The starting design is a 92-residue helical minibinder set against a response regulator receiver domain-containing protein from Sphingomonadales.

Target sequence: MTARILIIDDDVILAGLLQLTLELEGFEVDTAADGDEGLALVRQKPFDLILLDLVMPRMDGIKFLRLLNEGDAKRPPVMIVSSATGTELTEQHRAMGVVDIARKPVEPAMLVERARAALATGAAV

Starting binder sequence: RRRRRASSRSLRRRFRRLRRELSPDDREELQDQPPESIEYFFDAAEALLDDDDSDDDKIEALLDVVELFSEYHGDPEFKERYERLARRFRRR

Here is the predicted structure of the unmutated complex.
């Protein structure tokens, strides 16, 4: 069974690099350029992990998290990938399903390691 | 022989479209990539080329990425490395 990861980031270059990195490691990956696309994809198919950028022009990542948590769908763990400095994992983030925060730029080996760790958190039932 | 083509072909189409429509922010992102990340993709392409059973679509996706870096990062060493890997792939 192959894990499926959703990347939500309006940075087309970064999203593509993240996708290639994860696909090289055997994951299935979809991308969304904003939170509305991300929500639509989550409603269409299951994901095992979401990589989420907080800073996006139309629907920021915090609003995406709130809307994701208001739905009836089972939510996957979320890893925040953000350029914002000083952002640390808080209890409010954890309550919304956030398991990790990685700062951009994310090196490929680090991305893979953190994605695997985040996936392991979701598989522990 | 099993080939996983769907996601790799989609990614290739994405990078080829991106090359035609690069914004200033896109170019900055390419230029801001650390050398270690660029080398990761070069090393991955080379490793797949060394493996006779590797997926050609994955190799092509990697070559598309390192070609972008060679054009916009500015280091002539990346351009030369890209050209060598591209020649190896064409001979497969």
């Amino acid at each position: 069974m192959t894990a499926r990861i959703l990347i939500i980031d309006d940075d087309v270059i970064l999203a593509g690099l993240l996708q290639l990195t994860l696909e090289l490691e055997g994951f299935e990956v979809d991308t969304a350029a904003d939170g509305d696309e991300g929500l639509a994809l989550v409603r269409q198919k299951p994901f095992d992990l979401i990589l989420l950028d907080l800073v996006m022009p139309r629907m920021d990542g915090i609003k995406f998290l709130r809307l994701l948590n208001e739905g009836d769908a089972k939510r996957p763990p979320v890893m925040i990938v953000s350029s914002a400095t000083g952002t640390e994992l808080t209890e409010q983030h954890r309550a919304m399903g956030v398991v990790d925060i990685a700062r951009k730029p994310v090196e490929p080996a680090m991305l893979v390691e953190r994605a695997r760790a985040a996936l392991a958190t979701g598989a522990a039932v | 022989r099993r080939r996983r083509r769907a996601s790799s072909r989609s990614l290739r189409r994405r990078f080829r479209r991106l090359r035609r429509e690069l914004s200033p922010d896109d170019r900055e992102e390419l230029q801001d990539q650390p050398p270690e990340s660029i080398e990761y993709f070069f090393d991955a392409a080379e490793a797949l080329l060394d493996d006779d059973d590797s997926d050609d679509d994955k190799i092509e996706a990697l070559l598309d990425v390192v070609e972008l870096f060679s054009e916009y990062h500015g280091d002539p060493e990346f351009k030369e490395r890209y050209e060598r890997l591209a020649r190896r792939f064409r001979r497969r």

The binder's four helices cover a mostly hydrophobic target helix bearing Ile13, Gly16, Leu17, Leu20 and Leu24. Binder helix 3 also reaches target Pro108, and the acidic target residues Asp11 and Glu107 border the site. All structures and binding effects here are computed predictions, not measurements.

Step 1 combines Ser7→Arg, Gln33→Phe and Glu36→Ser, and is computed to be favorable. In helix 1, Ser7 only grazes target Glu23, whereas arginine hydrogen-bonds to the backbone of target Val29, despite lying near target Arg4. Loop residue 33 still meets target Leu17, now with a hydrophobic ring, and Ser36 removes a negative charge beside target Glu107. Any of these could contribute, and all are carried into the current lead.

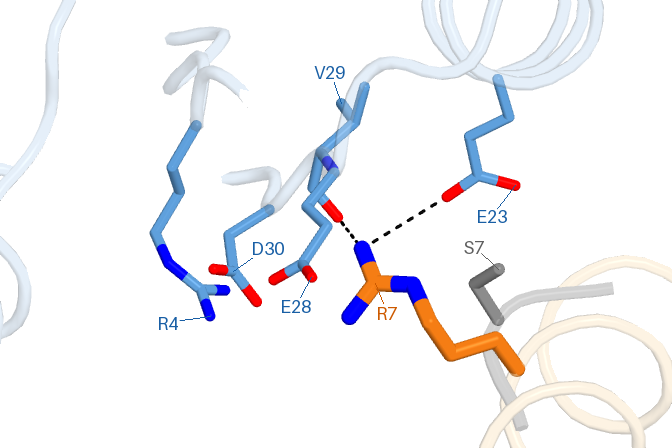
Ser7→Arg near target Glu23, Val29 and Asp30, with the old side chain gray, the new one orange and target residues blue. In every panel, a dashed line is a polar contact in that particular model; the discussion ignores those that don't recur across predictions.

Step 2, Asp26→Gln in helix 2, is computed to be favorable and joins the lead. Both side chains rest against target Ile13. A neutral amide may suit this hydrophobic spot better than a carboxylate, particularly with target Asp11 in the neighborhood.

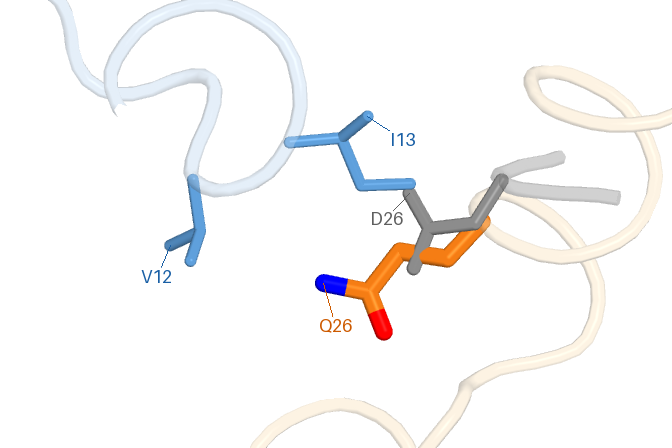
Asp26→Gln beside target Val12 and Ile13.

In step 3, Ser37→Ile in helix 3 is computed to be neutral, so the lead stands. Serine touches target Pro108, and isoleucine extends to Glu107 as well. Binder Tyr40 meanwhile loses target Thr21, which may offset the added contact.

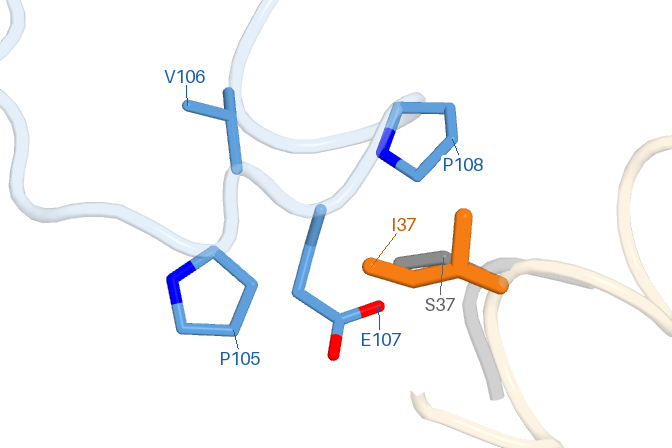
Ser37→Ile with target Pro105, Glu107 and Pro108.

Step 4 tries Phe41→His in helix 3, which is computed to be unfavorable and is dropped. Histidine keeps target Leu17 and Leu20 and hydrogen-bonds to Thr21, but gives up Pro108. Binder Lys58 and Val65 also lose contacts with target leucines. The new bond probably cannot repay placing a polar ring in such a hydrophobic patch.

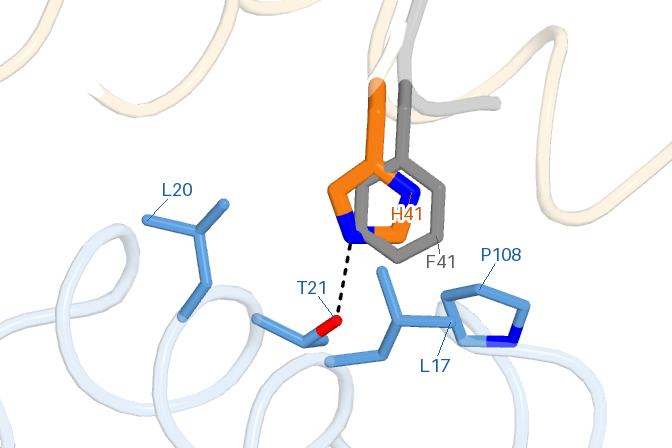
Phe41→His among target Leu17, Leu20, Thr21 and Pro108.

Step 5 brings together Leu18→Val, Ser37→Ile and Asp55→Ser, a set computed to be favorable and adopted as the current lead. In helix 1, valine keeps leucine's contact with target Ile13. Ile37 now spans target Pro105, Glu107 and Pro108, while loop position 55 has no lasting target contact either way. Since Ile37 alone made no difference, the gain seems to need at least one of the other replacements, though the contacts do not say which.

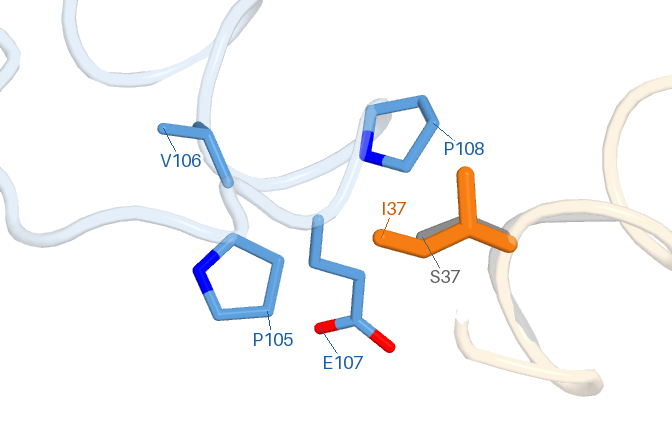
Ser37→Ile alongside target residues Pro105 through Pro108.

For step 6, Arg17→Asp, Tyr40→Trp and Val65→Met are together computed to be unfavorable, and none is kept. Binder position 17 stays off the interface. Tryptophan adds target Leu24 to tyrosine's contact with Pro108, and methionine in helix 4 meets target Leu17 and Leu20 as valine does. However, binder Arg14 loses its bond to the target Val12 backbone, and Phe15 leaves target Leu17. The added bulk may be displacing helix 1.

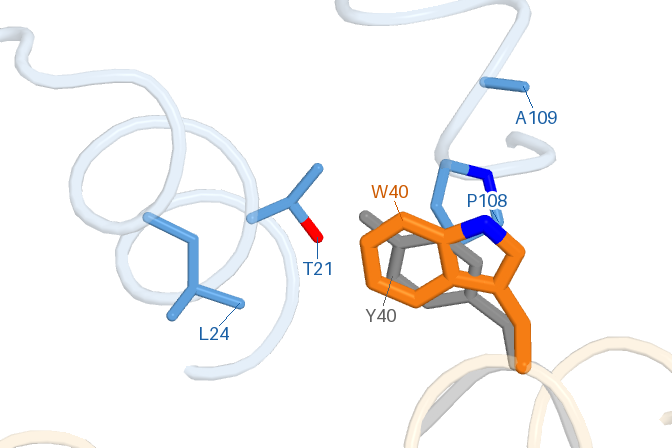
Tyr40→Trp near target Thr21, Leu24 and Pro108.

Step 7, with Glu29→Trp, Phe33→Met and Phe69→Ile, is computed to be strongly unfavorable and is set aside. In helix 2, tryptophan removes the charge near target Asp11 and reaches beyond Ile13 to Leu14 and Leu17. Yet Met33 only brushes target Leu17, Ile69 in helix 4 loses it, and binder Phe15 lets go too. Stripping the aromatic rings from around this leucine is a plausible cause.

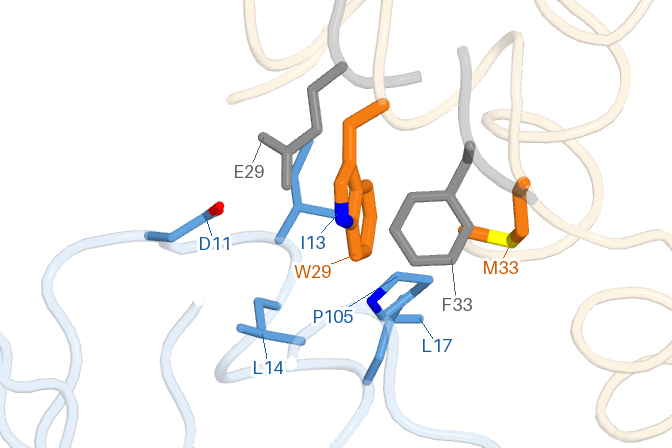
Glu29→Trp and Phe33→Met around target Ile13, Leu14 and Leu17.

Ser8→His, in step 8, is computed to be neutral and is not retained. This helix 1 serine has no regular partner on the target, and histidine just skims target Glu23, apparently too lightly to matter.

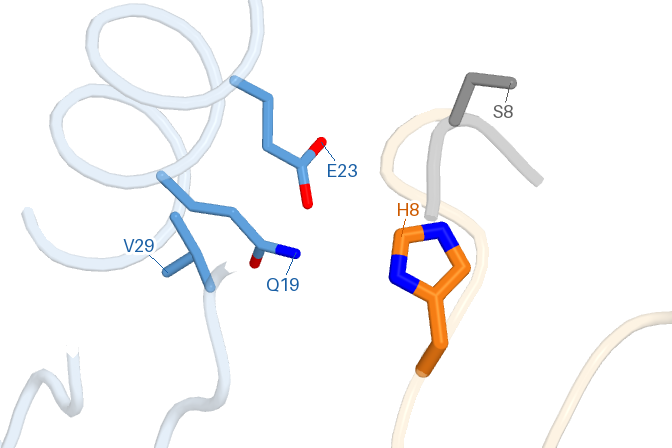
Ser8→His near target Gln19 and Glu23, with the old binder laid onto the new pose.

Step 9 makes Phe41→Met, and the result is computed to be unfavorable, so Phe41 stays. Methionine holds target Leu17 but loses Leu20. Taken with histidine, this suggests that the position needs both the breadth and the nonpolar character of a phenyl ring.

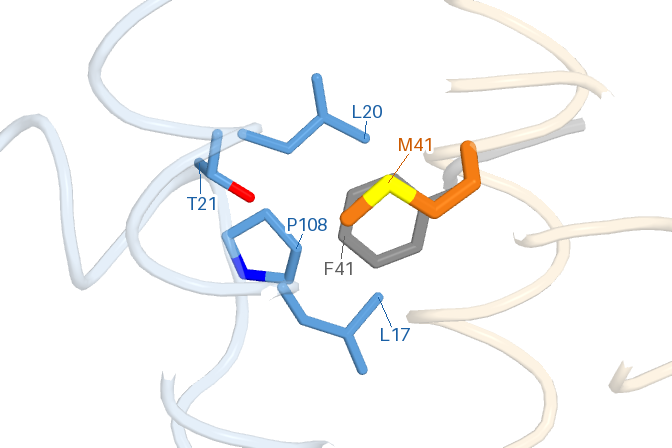
Phe41→Met with target Leu17, Leu20 and Pro108.

In step 10, Leu11→Phe, Phe15→Leu and Tyr40→Val are computed to be strongly unfavorable and are discarded. Phe11 keeps target Gly16 and Leu20 but loses Gln19, and Leu15 no longer reaches target Gly16 or Leu17. Val40 still touches target Pro108. Binder Arg14 trades its contacts with target Val12's backbone and Gly16 for a bond to Gln19. Glycine has no side chain and lets a partner helix come close, so rearranging the bulk over it may spoil a snug fit.

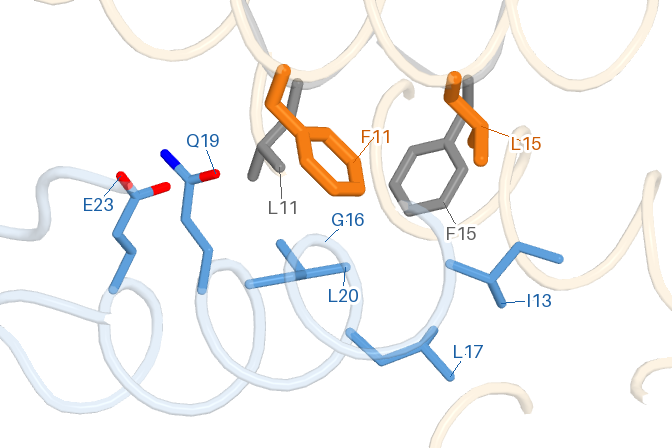
Leu11→Phe and Phe15→Leu over target Gly16, Leu17, Gln19 and Leu20.

Step 11 introduces Glu29→Met, Pro34→Glu and Phe69→Leu. The combination is computed to be strongly unfavorable, leaving the lead unchanged. Methionine lies against target Asp11 and Ile13 without glutamate's like charge. But loop residue 34 loses target Pro105, Leu69 falls short of target Leu17, and binder Arg7 loses both its bond to target Val29 and its salt bridge with Asp30. The cost cannot be assigned to one replacement.

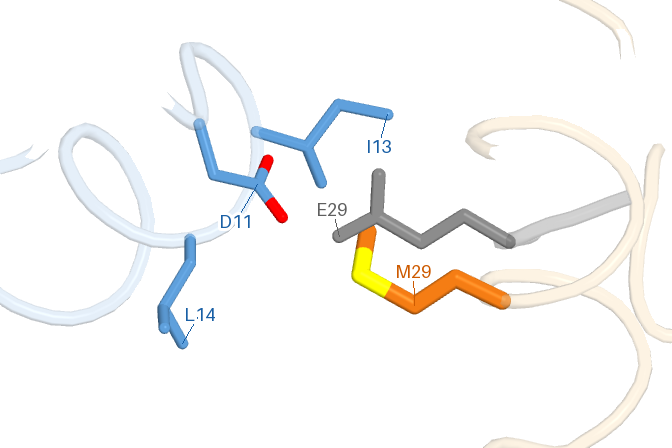
Glu29→Met beside target Asp11 and Ile13.

Step 12, comprising Arg3→Ala, Glu29→Gln and Ile37→Thr, is computed to be neutral and is not carried forward. Position 3, near the binder's N-terminus, makes no steady contact. Gln29 replaces the repulsion from target Asp11 with a hydrogen bond, while Thr37 keeps target Pro108 but gives up Pro105 and Glu107. A gain and a loss may cancel, or both may be small.

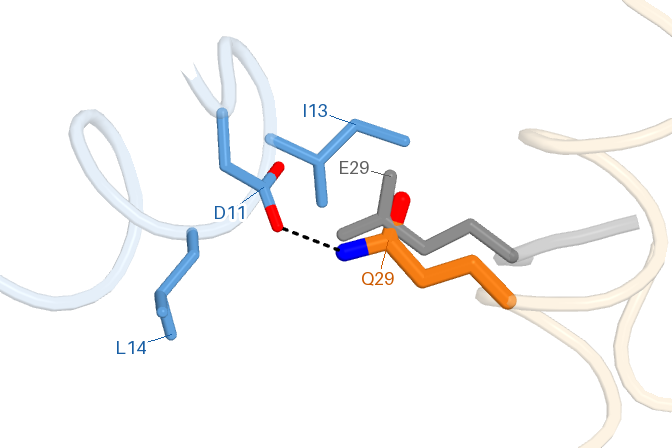
Glu29→Gln with target Asp11, Ile13 and Leu14.

With Leu11→Asn, Pro34→Leu and Ile37→Val, step 13 is computed to be strongly unfavorable and is dropped. The variant cannot be placed reliably on the target, so its contacts are unknown. It removes both the leucine covering target Gly16, Gln19 and Leu20 and the proline against target Pro105, and either loss could matter.

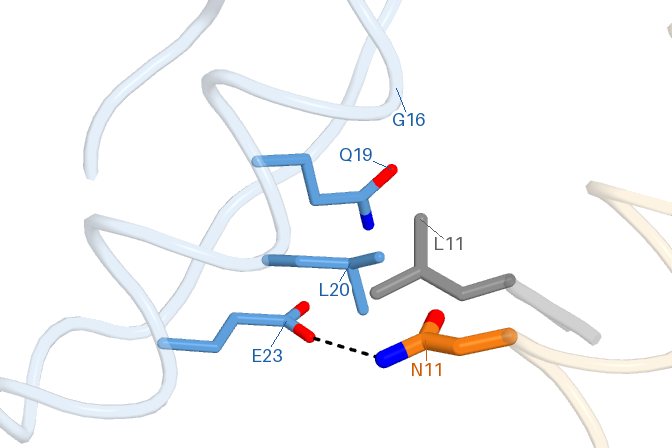
Leu11→Asn near target Gly16, Gln19 and Leu20.

Step 14 is Arg4→Gln, computed to be neutral, and the lead keeps its arginine. Neither side chain settles against the target from this N-terminal loop, which fits the lack of effect.

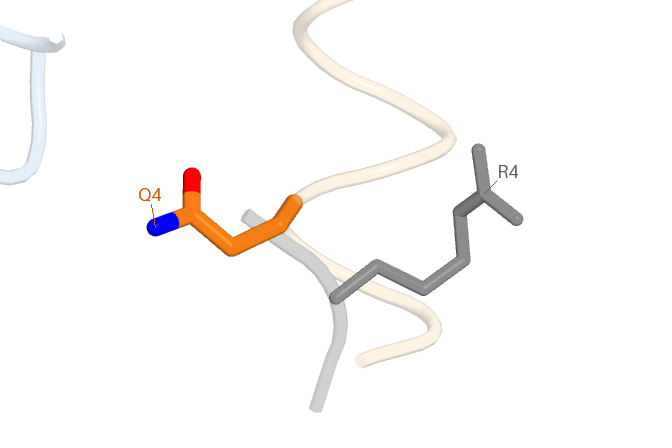
Arg4→Gln, with no target residue near enough to draw.

In step 15, Pro34→Met is computed to be strongly unfavorable and is not kept. Proline sits against target Pro105, whereas the methionine variant has no dependable binding position. Proline's ring restricts the backbone and may hold the loop between helices 2 and 3 in shape. Its removal could also account for much of the decline in steps 11 and 13.

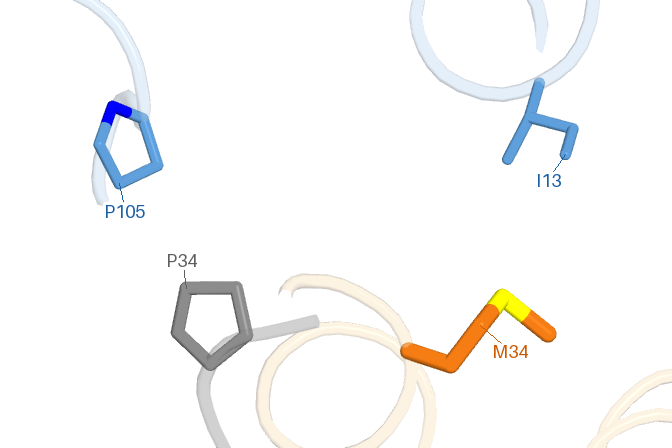
Pro34→Met near target Ile13 and Pro105, with the variant laid onto the earlier design's pose.

Step 16 combines Arg5→Trp, Arg14→Asp and Pro34→Phe, and is computed to be strongly unfavorable, so the lead stands. The binder shifts on the target, and Trp5, in the previously unengaged N-terminal loop, meets target Glu23 and Leu24. The short Asp14 still touches target Val12 but lacks arginine's bonds to that residue's backbone and to Thr31. Phe34 loses target Pro105. With the proline gone again, the separate cost of Asp14 is unknown.

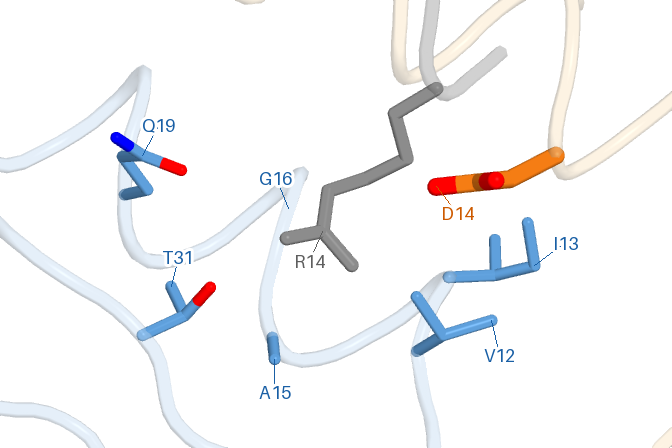
Arg14→Asp with target Val12, Gly16 and Thr31.

The best design overall is the one from step 5, carrying Ser7→Arg, Leu18→Val, Asp26→Gln, Gln33→Phe, Glu36→Ser, Ser37→Ile and Asp55→Ser. It is computed to be far more favorable than the start, with a confidently predicted interface.

Final binder sequence: RRRRRARSRSLRRRFRRVRRELSPDQREELQDFPPSIIEYFFDAAEALLDDDDSSDDKIEALLDVVELFSEYHGDPEFKERYERLARRFRRR

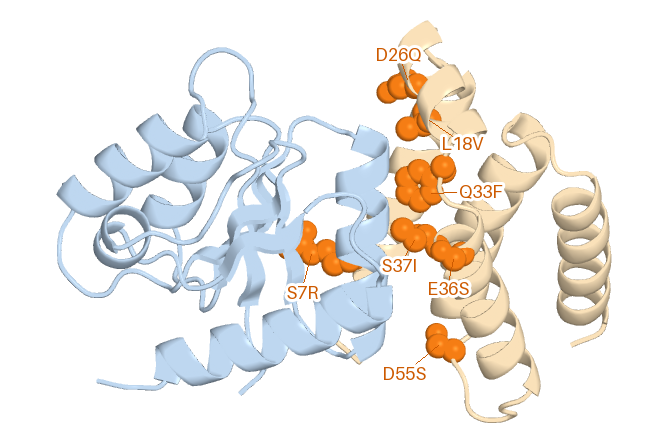
The final complex, with the target pale blue, the binder pale orange and side chains that differ from the start as orange spheres.

Against this target, the predictions favor close hydrophobic cover of the helix from Ile13 to Leu24. Binder Phe15, Phe33, Phe41 and Phe69 surround target Leu17, with Leu11, Leu62 and Val65 on target Leu20, and Val18, Gln26 and Leu30 on target Ile13. Phe41 and the loop's Pro34 have the clearest support, since each fares worse when replaced alone. Evidence for the other rings and for Leu11 comes only from combined replacements.

At the edges, the favored design has long arginines at binder positions 7 and 14, reaching the target's Val29–Thr31 strand, and uncharged residues at 26 and 36. Binder positions 3, 4 and 8 appear tolerant, and 37 shows no clear preference by itself. The predictions argue against replacing Pro34, making position 41 polar or slimmer, thinning the aromatic cover on target Leu17, or adding bulk that pulls helix 1 away from its contacts.